# Nanobody design against 7,8-dihydroneopterin aldolase

The target is bacterial 7,8-dihydroneopterin aldolase: MEAKLKLENIEIYAYHGCLEHERKVGNRFRVDFECVYPALSAATSDNLQDALDYSQIYALITREMAQSSNLLENVTYRILNAVRNEFPLITNASVTVAKYNPPLGGQVFASSITMSF

The starting nanobody, numbered sequentially along its chain: DVQLVESGGGLVQPGGSLRLSCAASGRTLSDYTVGWFRQAPGKEREFVVAIYWNGRTFDAVSLEGRFTISRDNAKNTVYLQINSLRPEDTAVYYCASGSGPRSFRRPRPEGFDYWGQGTLVTVSS

All structures and binding effects described here are predicted by computer, not measured at the bench.

## CDR2 and CDR3 along the target's Glu86 to Leu89 stretch

What happens when the binder takes p.Pro101Ala and p.Arg105Thr together? Pro101 grazes target Gln49 and Asp50, while Arg105 hydrogen-bonds to target Gln56, forms a salt bridge with Glu86 and rests against Phe87. The mutant comes out behind in the prediction, so the starting design remains the parent sequence, the best so far. Ala101 makes no lasting contact, Thr105 keeps only Phe87, and binder Arg102 stops packing on target Ser41. The lost polar links may matter, though neither edit is isolated.

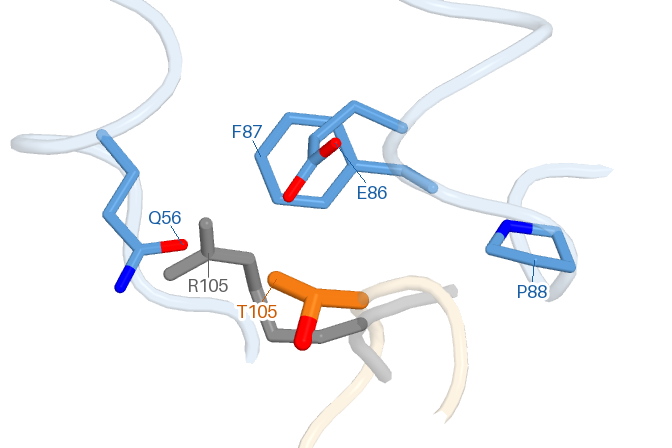
The p.Arg105Thr edit near target Gln56, Glu86, Phe87 and Pro88, with the old side chain gray, the new one orange and target residues blue. Only one of the repeated predictions is pictured each time, with dashes for its possible hydrogen bonds; the text counts only contacts that most of the models share.

How does p.Tyr52Arg fare, replacing a CDR2 ring that lies on target Pro88 and Leu89? It brings a large predicted loss. The mutant cannot be placed on the target with confidence, perhaps because a flexible, charged side chain suits these nonpolar residues poorly.

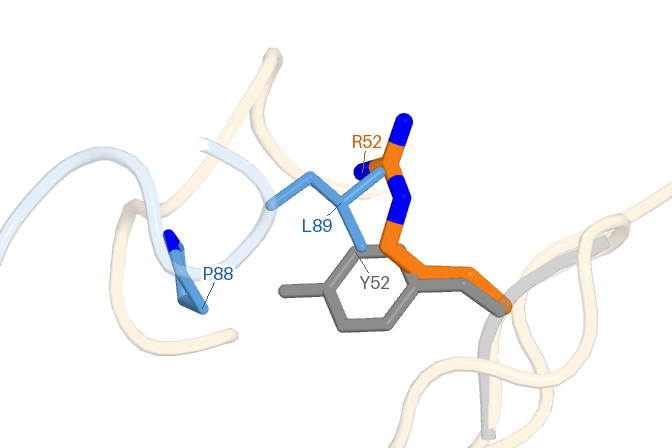
The p.Tyr52Arg edit, overlaid on the parent's pose, beside target Pro88 and Leu89.

What about p.Ser103Pro with p.Phe104Val? Binder Ser103 only brushes target Leu89, whereas Phe104 sits against a largely hydrophobic patch of target Tyr37, Pro38, Ala51, Leu52 and Leu89. The pair is predicted to be severely damaging. No reliable pose emerges; valine may be too small, and proline may also distort CDR3.

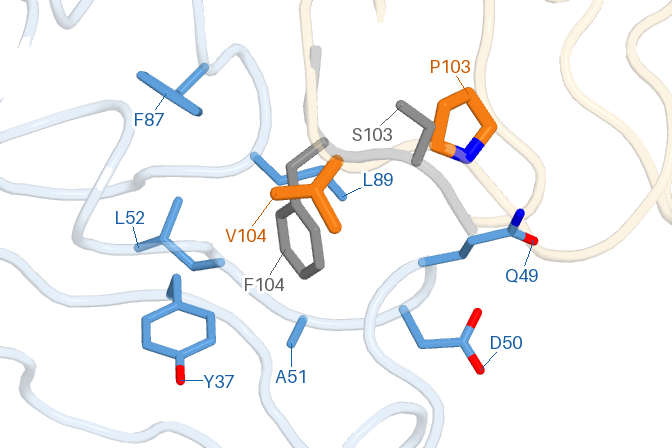
The p.Phe104Val and p.Ser103Pro edits near target Tyr37, Ala51, Leu52 and Leu89.

What do p.Tyr52Met and p.Arg106Gln do? Binder Tyr52 covers target Pro88 and Leu89, and Arg106 lies along target Glu86 and Pro88, with a backbone-to-backbone hydrogen bond to Glu86. This mutant falls far behind in the prediction. Its placement is uncertain, and losing either the ring or the long cationic side chain could be responsible.

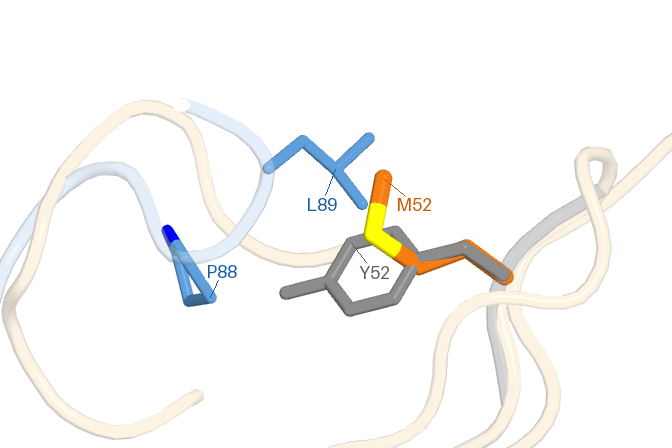
The p.Tyr52Met edit, superimposed on the parent's pose, with target Pro88 and Leu89.

## The binder's arginines and aromatic rings

How does p.Arg106Leu do alone, at that same contact with target Glu86 and Pro88? The predicted loss is large. No dependable pose is found. Leucine can still form backbone hydrogen bonds, so arginine's reach or charge probably matters here.

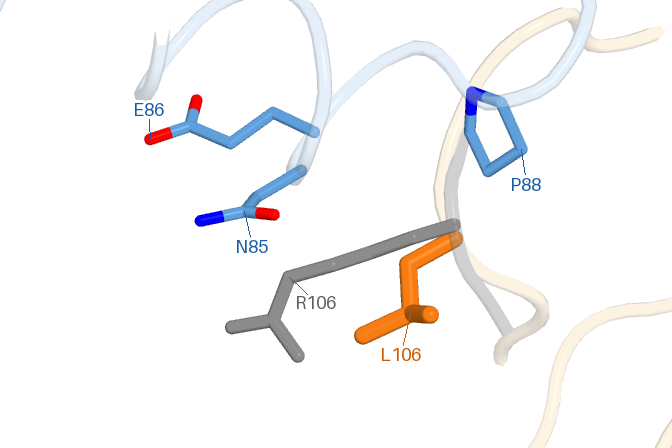
The p.Arg106Leu edit beside target Asn85, Glu86 and Pro88.

What follows from p.Tyr52Gly plus p.Phe104Tyr? Both original rings touch target Leu89, with Tyr52 also on Pro88 and Phe104 on the hydrophobic patch. Together the edits are predicted to be highly damaging. The model settles on no clear arrangement. Removing a whole side chain is the more drastic change, but this mutant cannot separate the two.

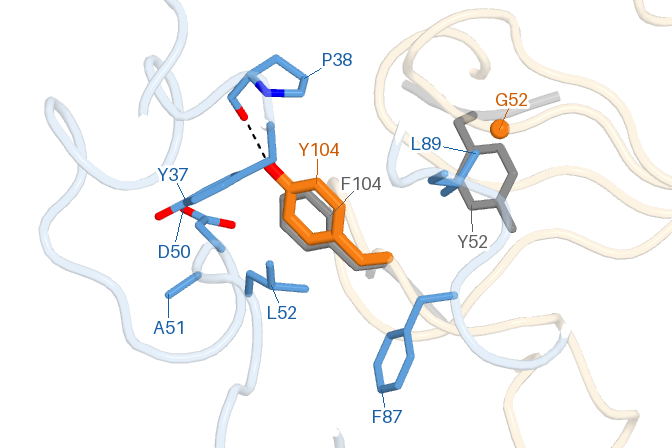
The p.Phe104Tyr and p.Tyr52Gly edits near target Tyr37, Pro38, Leu52 and Leu89.

And p.Tyr52Leu with p.Arg102Ser? Binder Tyr52 rests on target Pro88 and Leu89, while Arg102 hydrogen-bonds to target Ser41 and packs against it and Asp50. The combination comes out far behind in the prediction, without a trustworthy pose. Leucine lacks the ring's flat face and serine lacks arginine's length and charge; either could count.

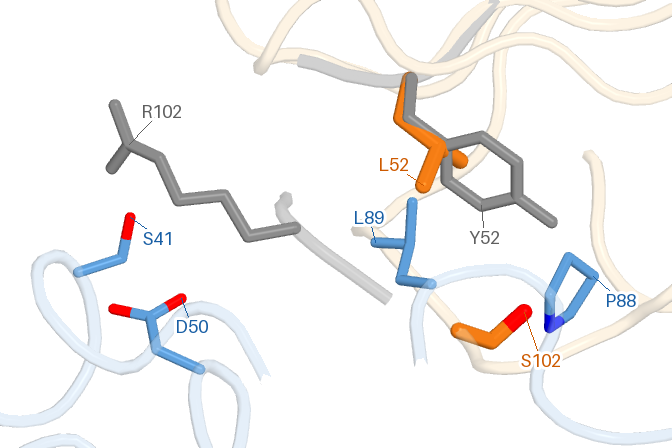
The p.Arg102Ser and p.Tyr52Leu edits, laid over the parent's pose, with target Ser41, Asp50, Pro88 and Leu89.

What is the effect of p.Phe58Pro and p.Arg108Tyr? Binder Phe58 leans on target Pro88, and Arg108 forms a salt bridge with target Glu86. A heavy predicted loss results. The binder's position is unresolved, plausibly because proline disturbs the local backbone or tyrosine cannot supply the charge.

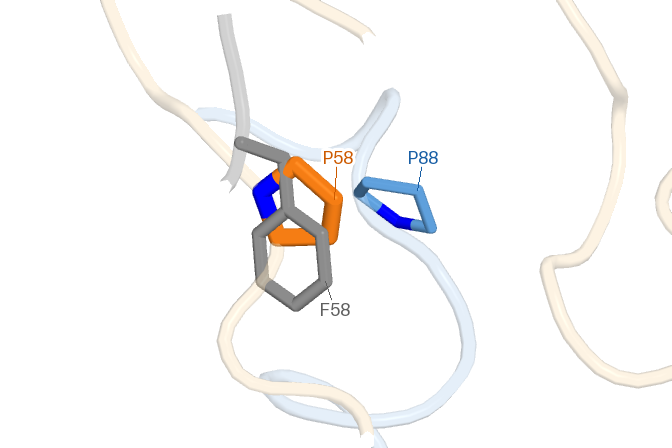
The p.Phe58Pro edit next to target Pro88.

## Target Gln56 and the patch around Tyr37

How does p.Arg105Asn compare with the arginine, which contacts target Gln56, Glu86 and Phe87? It is predicted to be advantageous, and the mutant becomes the parent sequence. Asn105 gives up the salt bridge but hydrogen-bonds to both Gln56 and Glu86. Binder Pro101 now packs on target Gln49, while Arg102 no longer packs on target Ser41. A compact amide may satisfy both polar partners with less flexibility to restrain, and binder Arg108 still pairs with the charge of Glu86.

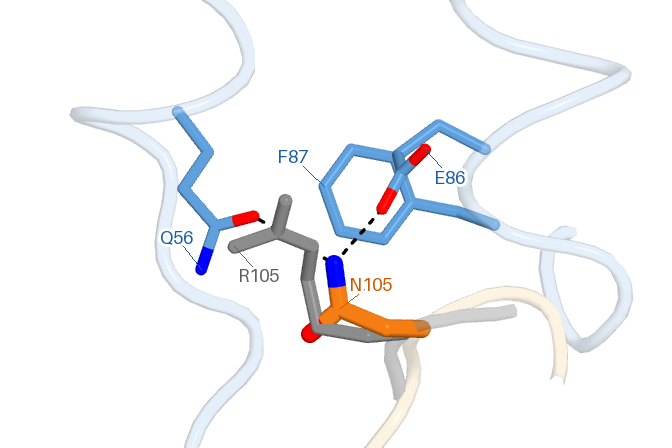
The p.Arg105Asn edit among target Gln56, Glu86 and Phe87.

What does p.Phe104Val do by itself? In this parent, Phe104 touches target Phe87 as well as Tyr37, Pro38, Ala51, Leu52 and Leu89. The edit is predicted to be very damaging, and leaves no convincing pose. Hydrophobicity alone seems insufficient, as valine probably cannot span the patch.

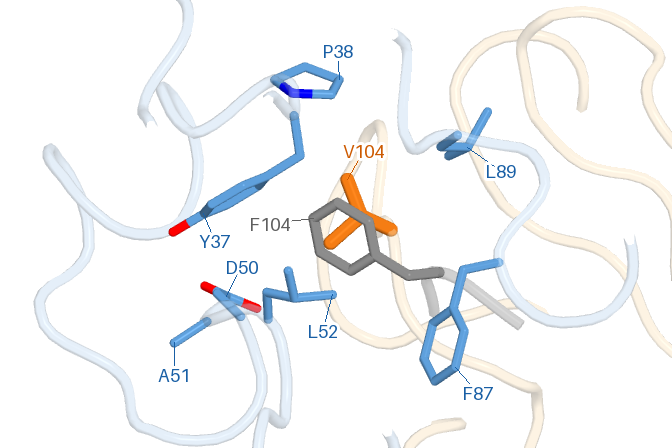
The p.Phe104Val edit amid target Tyr37, Pro38, Ala51, Leu52, Phe87 and Leu89.

Where do p.Tyr52Glu and p.Pro101Lys leave the design? Binder Tyr52 currently rests on target Leu89, and Pro101 on target Gln49. They leave it far behind in the prediction, with its pose in doubt. A carboxylate against leucine is a plausible cause, though the lysine may contribute.

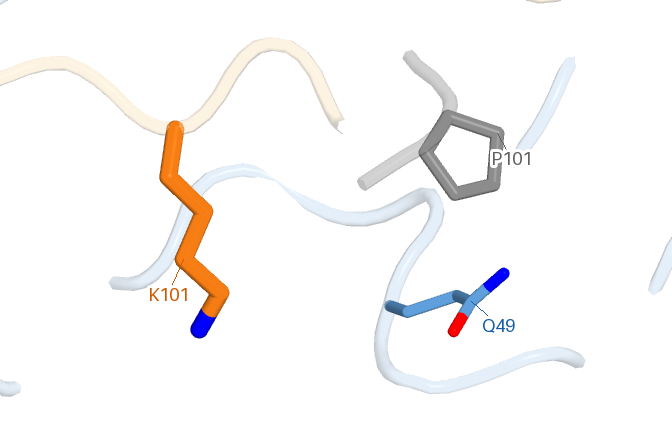
The p.Pro101Lys edit, overlaid on the parent's pose, near target Gln49.

What comes of p.Phe58Tyr and p.Phe104Tyr, each adding a hydroxyl? Binder Phe58 contacts target Pro88, and Phe104 covers the hydrophobic patch. The result is a predicted gain, and both edits join the parent sequence. Tyr58 stays on Pro88. Tyr104 keeps the patch, apart from target Phe87, which binder Asn105 now touches, and adds a hydrogen bond to the backbone of target Pro38. That bond may help, although credit belongs to the pair. In hindsight, glycine 52 looks the likelier problem in the earlier Tyr104 mutant.

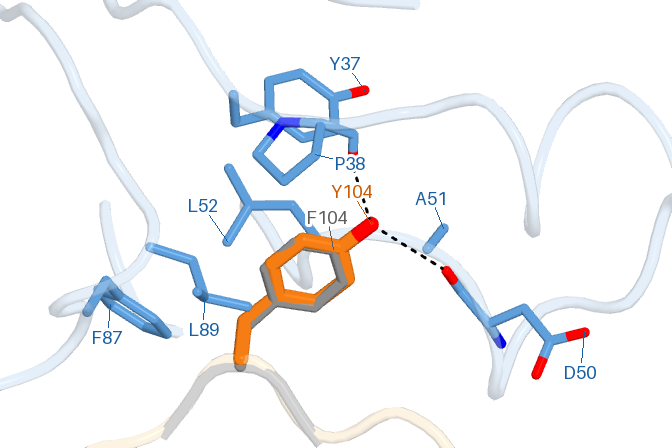
The p.Phe104Tyr edit with target Tyr37, Pro38, Ala51, Leu52 and Leu89.

## Around target Glu86 and Asp50

How do p.Asn105Lys and p.Arg108His perform? Binder Asn105 hydrogen-bonds to target Gln56 and Glu86 and touches Phe87, while Arg108 makes its salt bridge to Glu86. The mutant comes out far behind in the prediction. Lys105 merely packs on Gln56 and Phe87, and His108 has no stable partner. Neither position now engages Glu86, which probably explains much of the drop.

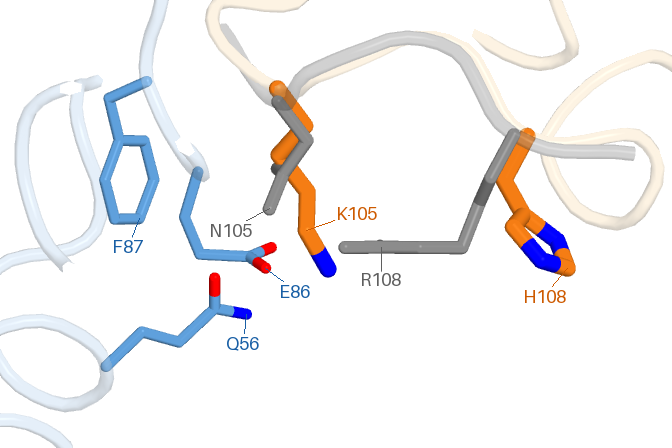
The p.Asn105Lys and p.Arg108His edits near target Gln56, Glu86 and Phe87.

What if p.Arg56Asp accompanies p.Arg106Leu? Binder Arg56 hydrogen-bonds to the backbone of target Pro88 and lies on Leu89. Arg106 now packs on target Asn85, Glu86 and Pro88, holding Glu86 by both its backbone bond and a salt bridge. The predicted loss is severe, and no pose is credible. Aspartate cannot donate arginine's hydrogen bond and leucine cannot form a salt bridge, so both may contribute.

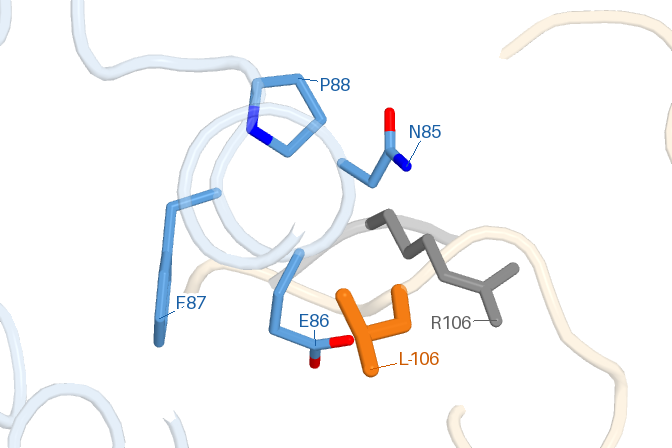
The p.Arg106Leu edit, superimposed on the parent's pose, with target Asn85, Glu86, Phe87 and Pro88.

What happens with p.Pro101Gly and p.Arg102Lys? Binder Pro101 packs on target Gln49, and Arg102 lies against target Asp50 in a salt bridge. This mutant comes out ahead in the prediction and takes over as the parent sequence. Gly101 only skims Gln49 and Asp50. Lys102 lacks the salt bridge but packs on target Ser41 and Asp50, with a backbone-to-backbone hydrogen bond to Gln49 and another backbone hydrogen bond to Asp50. Binder Arg106 leaves target Asn85. Glycine's freedom may let the loop make these bonds, but neither edit is tested alone.

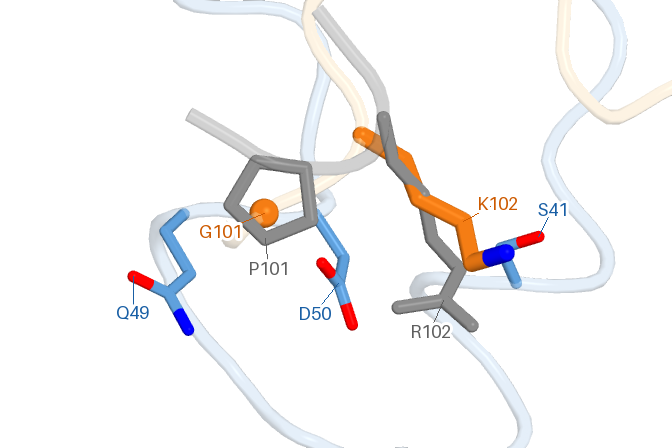
The p.Arg102Lys and p.Pro101Gly edits beside target Ser41, Gln49 and Asp50.

How does the binder respond to p.Tyr58Met and p.Tyr104Leu? Tyr58 lies on target Pro88, while Tyr104 covers the hydrophobic patch and bonds to the backbone of target Pro38. The edits are predicted to be strongly damaging. The pose becomes uncertain, consistent with a need for an aromatic ring at one or both positions.

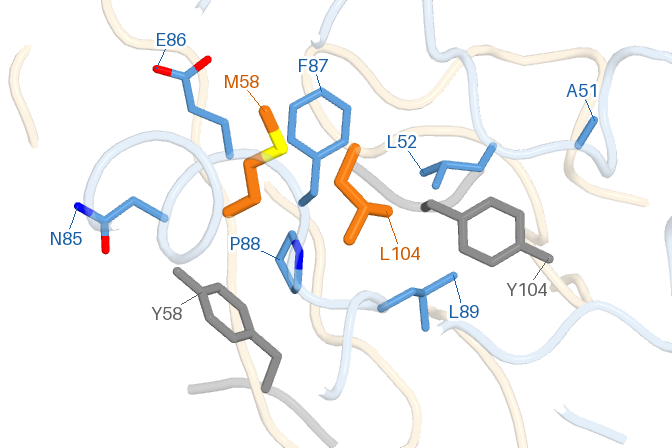
The p.Tyr104Leu and p.Tyr58Met edits near target Ala51, Leu52, Pro88 and Leu89.

What about p.Arg106Phe, where the arginine packs on target Glu86 and Pro88 and makes both a backbone bond and a salt bridge to Glu86? It gives a large predicted loss. Phe106 retains only the backbone bond, and binder Trp53 loses a hydrogen bond to target Ser41. A neutral ring seems a poor partner for this acidic site.

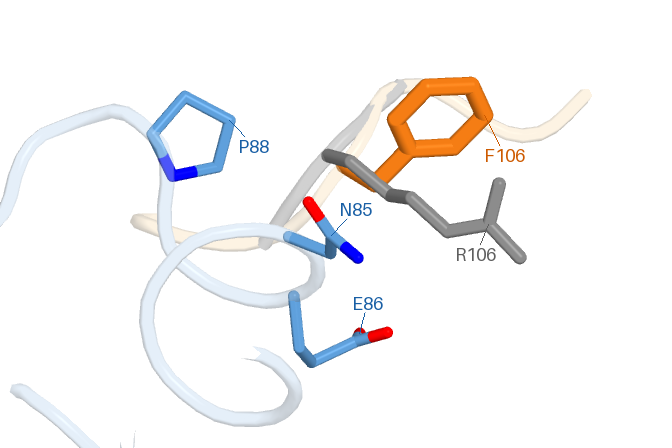
The p.Arg106Phe edit near target Asn85, Glu86 and Pro88.

How does p.Arg106Leu fare in this parent, with the same arginine contacts at stake? It lands far behind in the prediction. Leu106 preserves the backbone bond and the packing on target Glu86 and Pro88, but not the salt bridge. This suggests that the positive charge matters even when packing survives.

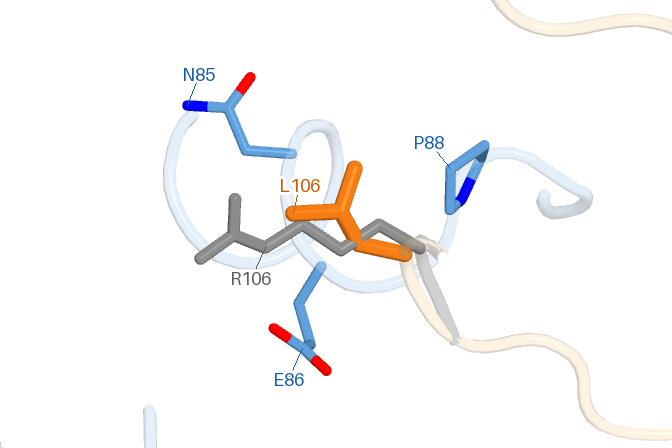
The p.Arg106Leu edit against target Asn85, Glu86 and Pro88.

## The whole interface

The best design carries p.Phe58Tyr, p.Pro101Gly, p.Arg102Lys, p.Phe104Tyr and p.Arg105Asn. It comes out far ahead of the start in the prediction, with a confidently modelled interface.

Its sequence is: DVQLVESGGGLVQPGGSLRLSCAASGRTLSDYTVGWFRQAPGKEREFVVAIYWNGRTYDAVSLEGRFTISRDNAKNTVYLQINSLRPEDTAVYYCASGSGGKSYNRPRPEGFDYWGQGTLVTVSS

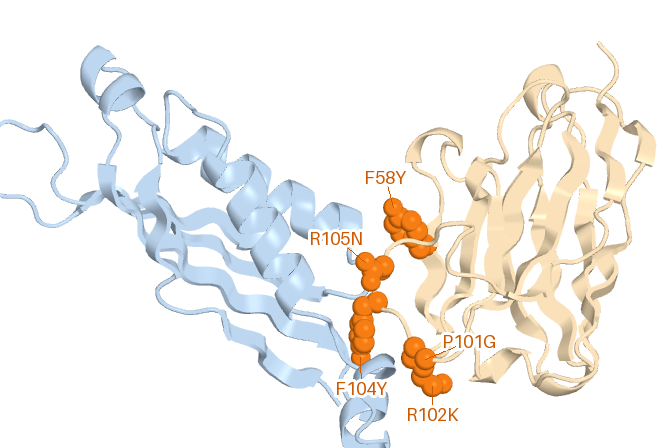
The final complex, with the target pale blue, the binder pale orange and side chains that differ from the start as orange spheres.

The predictions favor a large aromatic side chain at binder position 104, covering target Tyr37, Pro38, Ala51, Leu52 and Leu89; tyrosine also bonds to the Pro38 backbone. In CDR2 they favor Tyr52 on target Leu89 and a ring at 58 on target Pro88. Binder Trp53, never edited, and Arg56, changed only in a pair, also contact Leu89.

Around target Glu86, they favor binder Arg106 and Arg108 for charge, with the short amide of Asn105 linking Glu86 and Gln56. Near target Gln49 and Asp50, they favor the binder pair Gly101 and Lys102, which allows backbone hydrogen bonds.

They argue against shrinking the ring at 104, putting a charge at 52, or placing a hydrophobic side chain at 106. Evidence for 58, 101, 102 and 108 comes only from paired edits and is less certain.